The target is the glycine cleavage system H protein from Planctomycetota.

Target sequence: MNPEDLKYSKTHEWVQVKGKQARIGITAHAISELGDLTFLELSAEEGEVINQGDSFGEVESVKTTSELYSPISGKVIAVNEDLGDMLDELTDDPYETGWMIEVEIATPDEIEELLGNEAYEKHCQD

Starting minibinder sequence: VLTEEEREDERKNERLLARLFPILDRLAAEGDPDYDEIYDRIMRRFYRHVRRRRRRLLARQAR

All structures and binding effects described here are computed; none is measured.

## Trial 1: L16->E

L16, in the binder's first helix, rests against target F39. The L16->E variant is predicted to perform far worse than the starting design and is dropped. Glutamate only grazes the ring, and binder K12 and R19 lose their salt bridges. A negative charge probably suits neither the aromatic surface nor its acidic surroundings.

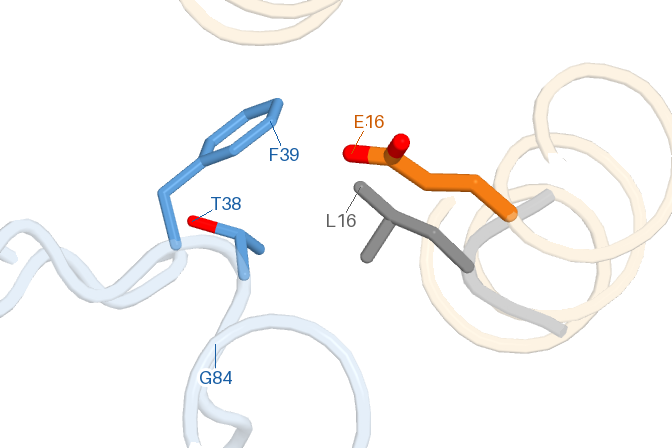
L16->E near target T38, F39 and G84, with the old side chain gray, the new one orange and target residues blue. Throughout, dashed lines are the polar contacts of just the one model drawn; the description keeps to bonds found in a majority of the models.

## Trial 2: I38->F + H49->Y

In the binder's second helix, I38 touches target V62, while H49 touches target G84 and hydrogen-bonds to D85. The variant is modelled as a severely compromised binder and is discarded. No reliable pose emerges. Either larger ring might crowd the interface, but their effects cannot be separated.

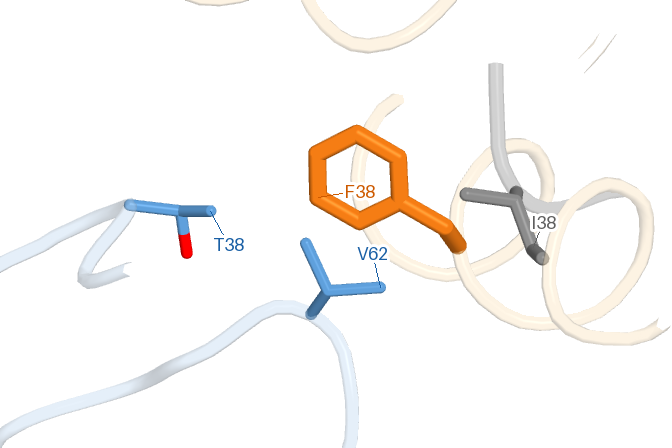
I38->F near target T38 and V62.

## Trial 3: K12->E + I42->V

Binder K12 forms a salt bridge with target D82 and touches D85; binder I42 meets target F39. Predicted binding after these swaps is greatly reduced, and neither is kept. Valine still reaches F39, but glutamate faces both aspartates. Charge repulsion is a likely cause, though the smaller valine may contribute.

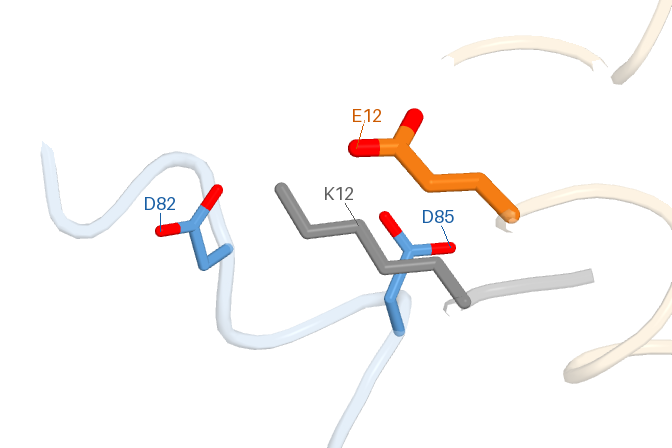
K12->E near target D82 and D85.

## Trial 4: R52->E

Binder R52 pairs with target E41 and hydrogen-bonds to the backbone of target L42. Carrying R52->E, the binder is expected to bind like the best design so far, which stays unchanged. Glutamate makes no lasting contact, suggesting that the arginine's interactions are dispensable.

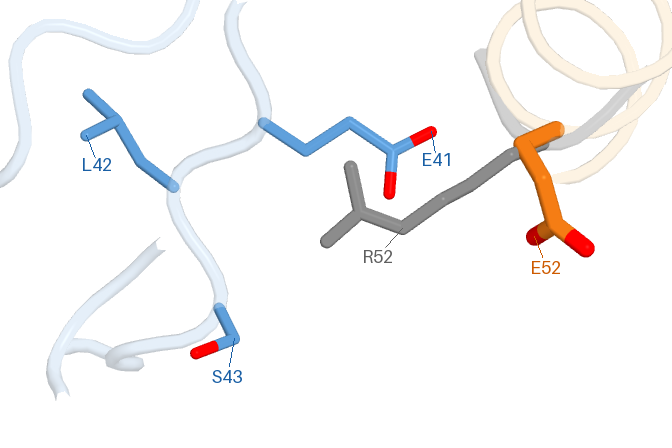
R52->E near target E41, L42 and S43.

## Trial 5: R15->H

Binder R15, in the first helix, only brushes target D85 and M86. Computed binding is essentially unaltered, and the swap is not adopted. Histidine settles against M86, but this peripheral contact apparently adds little.

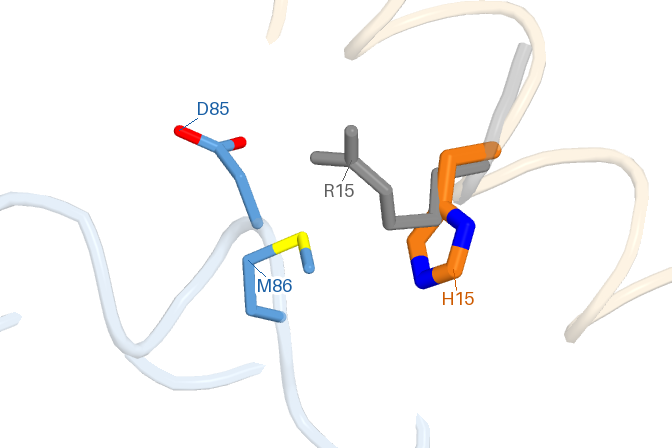
R15->H near target D85 and M86.

## Trial 6: L16->I + R19->Q

Binder L16 touches target F39, while binder R19 hydrogen-bonds to the target's L37 backbone, touches L87 and pairs with D88. The variant is predicted to perform on par with the best design so far and is not kept. Isoleucine retains F39 and adds target D85; glutamine hydrogen-bonds to the target backbone at G84, M86 and L87. These bonds, and a new salt bridge from binder R15 to target D85, may offset the losses.

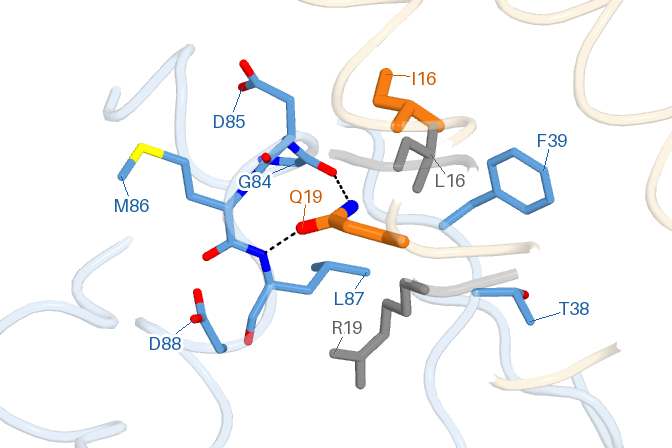
L16->I + R19->Q near target T38, F39 and G84 through D88.

## Trial 7: R53->T + R60->M

Late in the second helix, binder R53 forms a salt bridge with target D85, whereas binder R60 has no stable contact. The variant behaves in the model as a poorer binder and is set aside. Neither new residue engages the target. The lost salt bridge is the likelier cause, although the swaps are not tested separately.

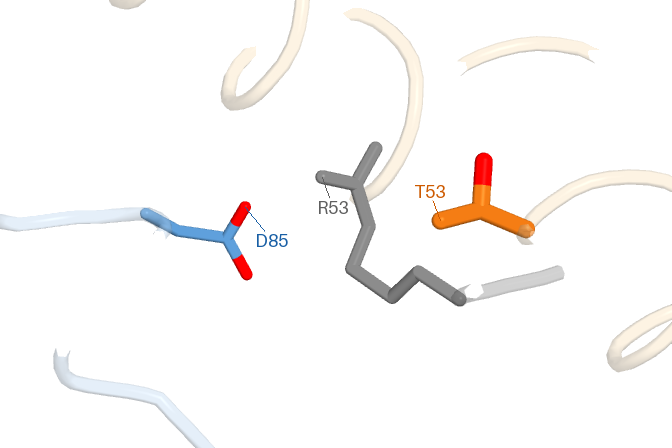
R53->T near target D85.

## Trial 8: L20->Q

Binder L20, in the first helix, lies against target T38 and F39. Predicted binding after L20->Q falls sharply, so leucine stays. Glutamine keeps both contacts and even adds a hydrogen bond to the T38 backbone. That bond probably fails to repay the cost of stripping water from a polar amide.

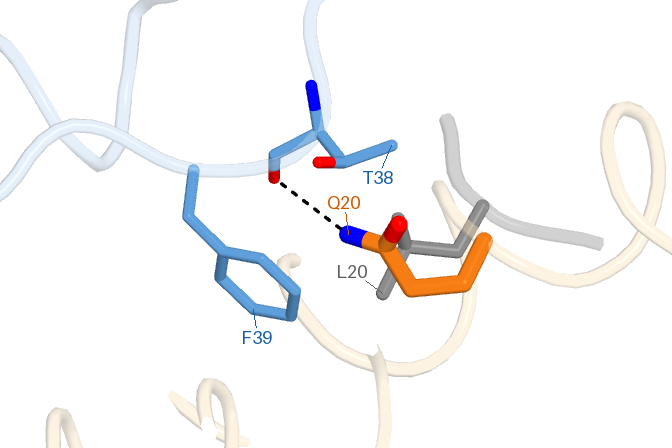
L20->Q near target T38 and F39.

## Trial 9: L20->W + I38->W

Binder L20 covers target T38 and F39, and binder I38 meets target V62. With both tryptophans, the binder is expected to bind far worse than the best design so far, and the pair is dropped. The model finds no dependable pose. One or both rings may be too bulky, despite being hydrophobic.

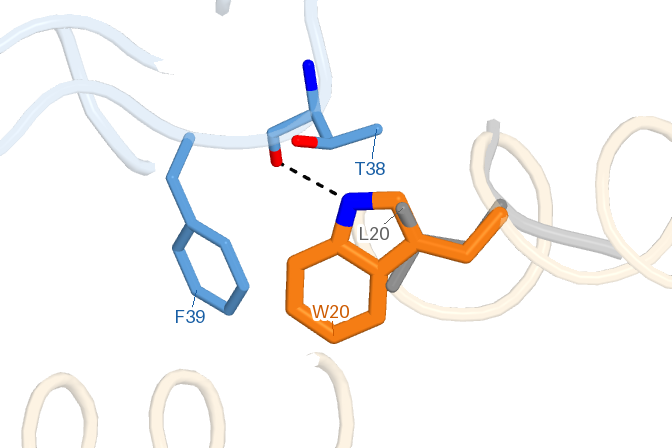
L20->W near target T38 and F39.

## Trial 10: R26->H + R45->I

Binder R26 pairs with target D36; binder R45 lies against target F39 and bridges E41 and E60. Computed binding is much weaker, so both arginines stay. The pose is too uncertain to assign contacts. Losing salt bridges on both helices is a plausible cause.

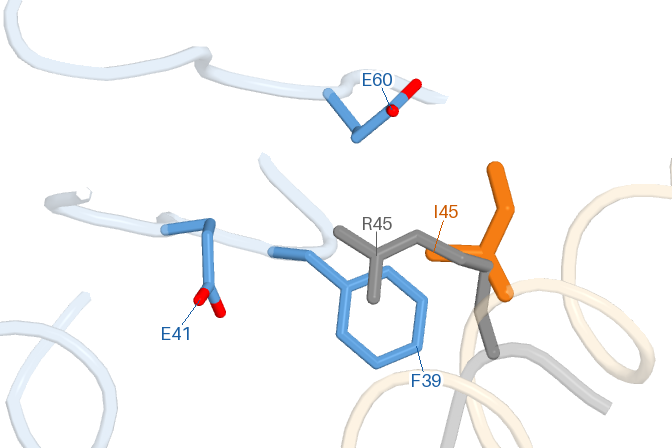
R45->I near target F39, E41 and E60.

## Trial 11: R15->Q + R45->E

Binder R15 skims target D85 and M86, while binder R45 engages target F39, E41 and E60. The variant is predicted to perform worse than the best design so far and is discarded. Glutamine has no lasting contact; glutamate still touches F39 but sits near the negative E60. Since position 15 tolerates histidine, the charge reversal is the stronger suspect.

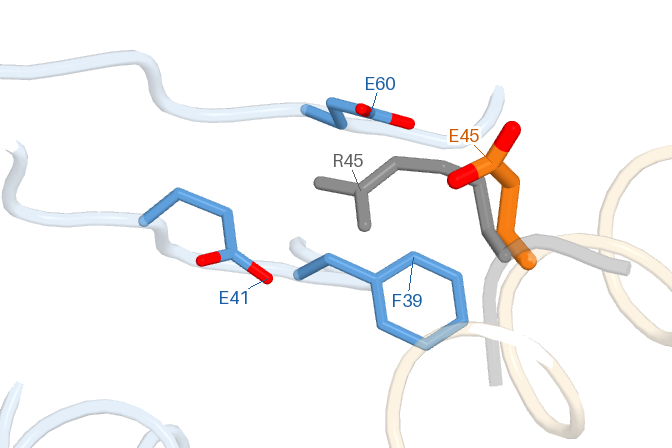
R45->E near target F39, E41 and E60.

## Trial 12: E4->P + H49->R

Binder E4, early in the first helix, has no stable target contact; binder H49 touches target G84 and hydrogen-bonds to D85. The variant is modelled as an improved binder and becomes the best design so far. Arginine retains G84, forms a salt bridge with D85 and hydrogen-bonds to the backbone of target L40. Its reach and charge plausibly explain the gain, though proline, which makes no contact, may also contribute.

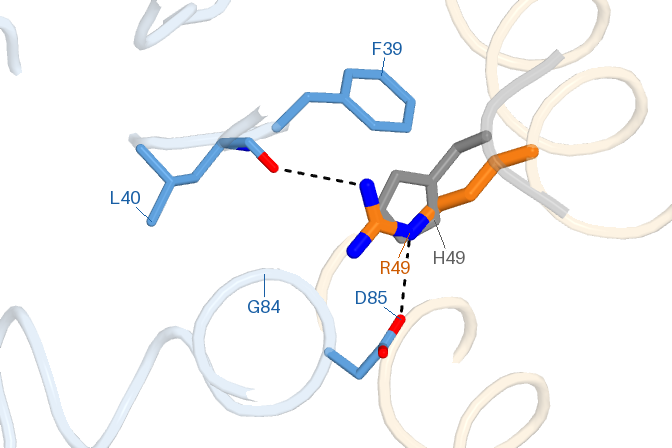
H49->R near target F39, L40, G84 and D85.

## Trial 13: L16->F + R52->L

In the updated binder, L16 touches target F39 and R52 pairs with target E41. Predicted binding after these swaps is greatly reduced, and neither is kept. Phenylalanine still meets F39 and leucine makes no steady contact, while binder L20 loses F39 and binder K12 loses target D82 and D85. Given the earlier tolerance at position 52, the larger ring probably disturbs its neighbours.

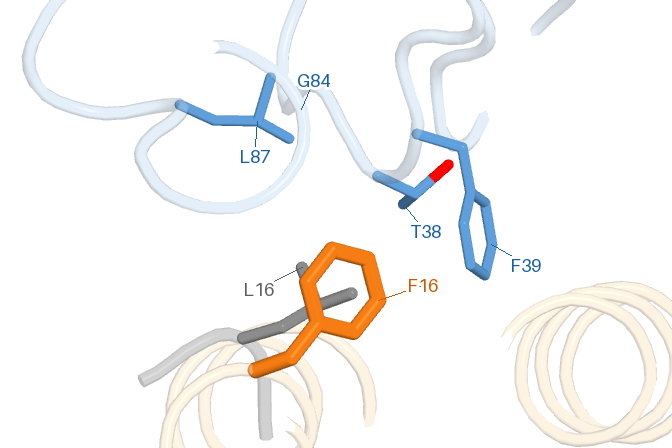
L16->F near target T38, F39, G84 and L87.

## Trial 14: F46->V

Binder F46, in the second helix, leans on target F39. Carrying F46->V, the binder is expected to bind worse than the best design so far, so phenylalanine stays. Valine preserves the contact but presumably covers less of the ring.

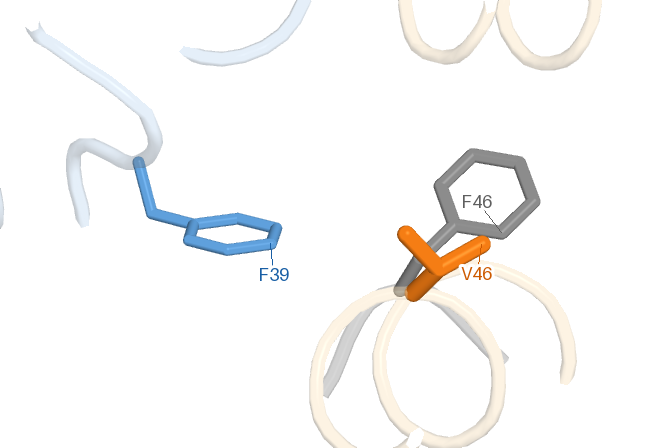
F46->V near target F39.

## Trial 15: D9->V

Binder D9, in the first helix, has no persistent target contact. Computed binding is weaker, and the swap is dropped. Valine makes no contact either, so the interface does not explain the result.

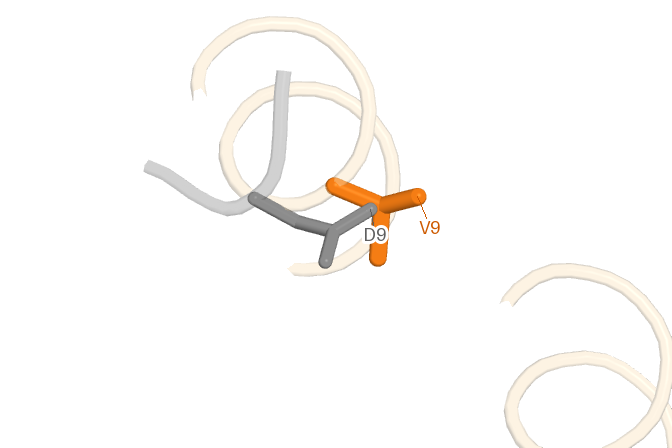
D9->V, with no target residue close enough to draw.

## Trial 16: R41->Y + R45->I

Binder R41 pairs with target E60 and hydrogen-bonds to the V62 backbone; binder R45 engages target F39, E41 and E60. The variant is predicted to perform far worse than the best design so far and is discarded. It has no trustworthy pose. Removing both positive partners of E60 probably undermines this part of the interface.

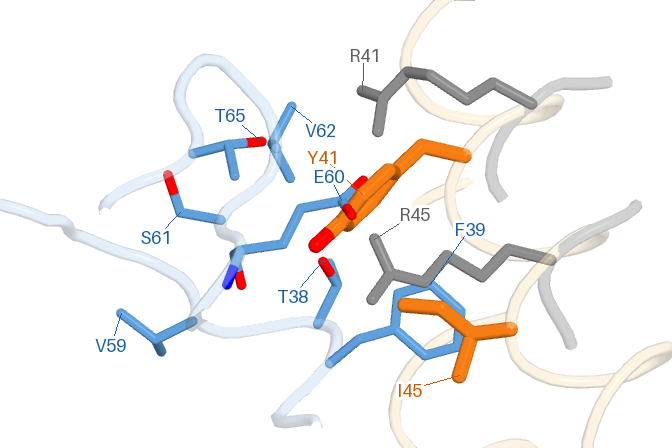
R41->Y + R45->I, laid onto the earlier design's pose, near target residues including F39, E60 and V62.

## Trial 17: R15->T

Binder R15 now rests against target M86. The variant is modelled as equivalent to the best design so far and is not adopted. Threonine only grazes target D85, again suggesting that this position contributes little.

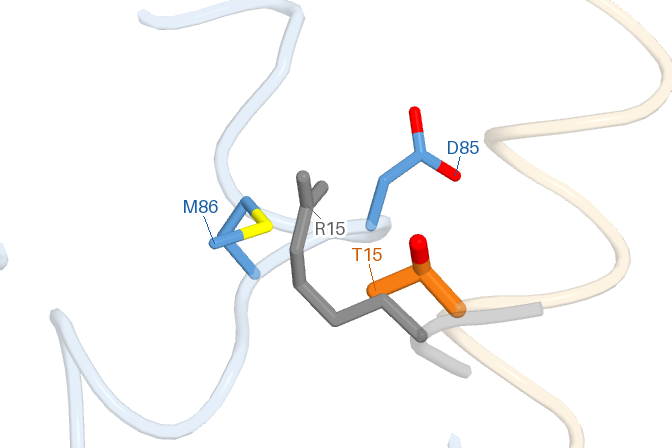
R15->T near target D85 and M86.

## Trial 18: R26->Y

Binder R26, late in the first helix, forms a salt bridge with target D36. Predicted binding after R26->Y is reduced, so arginine stays. Tyrosine finds no steady partner, and the missing charge pair likely accounts for the loss.

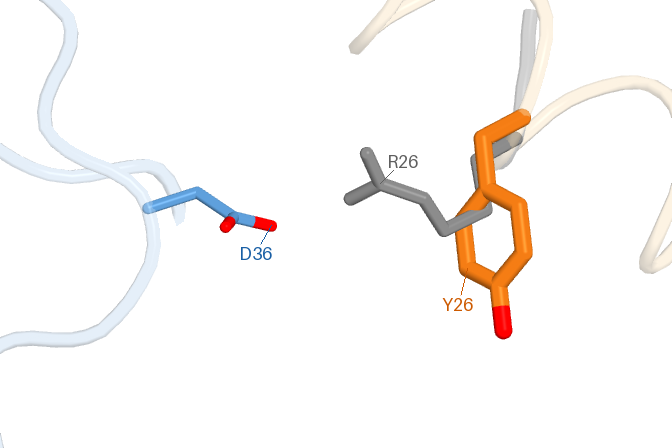
R26->Y near target D36.

## Trial 19: P22->A

Binder P22 sits within the first helix, without a stable target contact. Carrying P22->A, the binder is expected to bind better than the best design so far, and the swap is kept. Alanine makes no contact itself, but binder R49 now reaches target F39. Alanine restores the backbone hydrogen-bond donor that proline lacks, which may steady the helix.

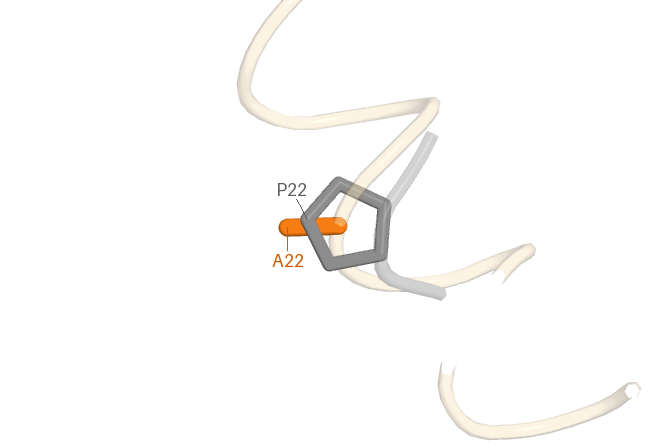
P22->A, with no target residue close enough to draw.

## The resulting design

The overall best design carries E4->P + P22->A + H49->R. It is predicted to bind far better than the start, with a confidently modelled interface.

Final sequence: VLTPEEREDERKNERLLARLFAILDRLAAEGDPDYDEIYDRIMRRFYRRVRRRRRRLLARQAR

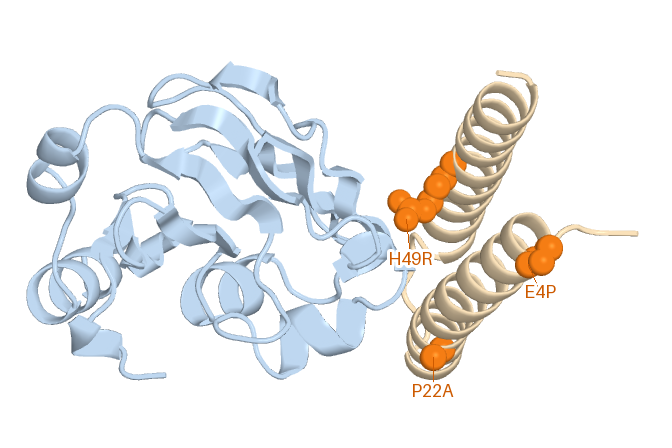
The final complex, with the target pale blue, the binder pale orange and side chains changed from the start as orange spheres.

## What this target wants

The predictions favor a fitted hydrophobic patch around target T38, F39 and V62, supplied by binder L16, L20, I38, I42 and F46. Medium aliphatic side chains suit positions 16 and 20, and phenylalanine outperforms valine at 46.

Around that patch, they favor positive side chains facing the target's acids: binder K12 with target D82, R26 with D36, R41 with E60, R45 with E41 and E60, R49 with E41 and D85, and R53 with D85. Of these binder residues, only R26 is tested alone. Binder positions 15 and 52 are more forgiving, and 19 accepts glutamine alongside L16->I.

The predictions argue against polar side chains or added bulk in the hydrophobic patch, negative charge at binder positions 12 and 45, and loss of the central arginines. Away from the interface, they favor keeping binder D9 and avoiding the helix-interrupting proline at 22.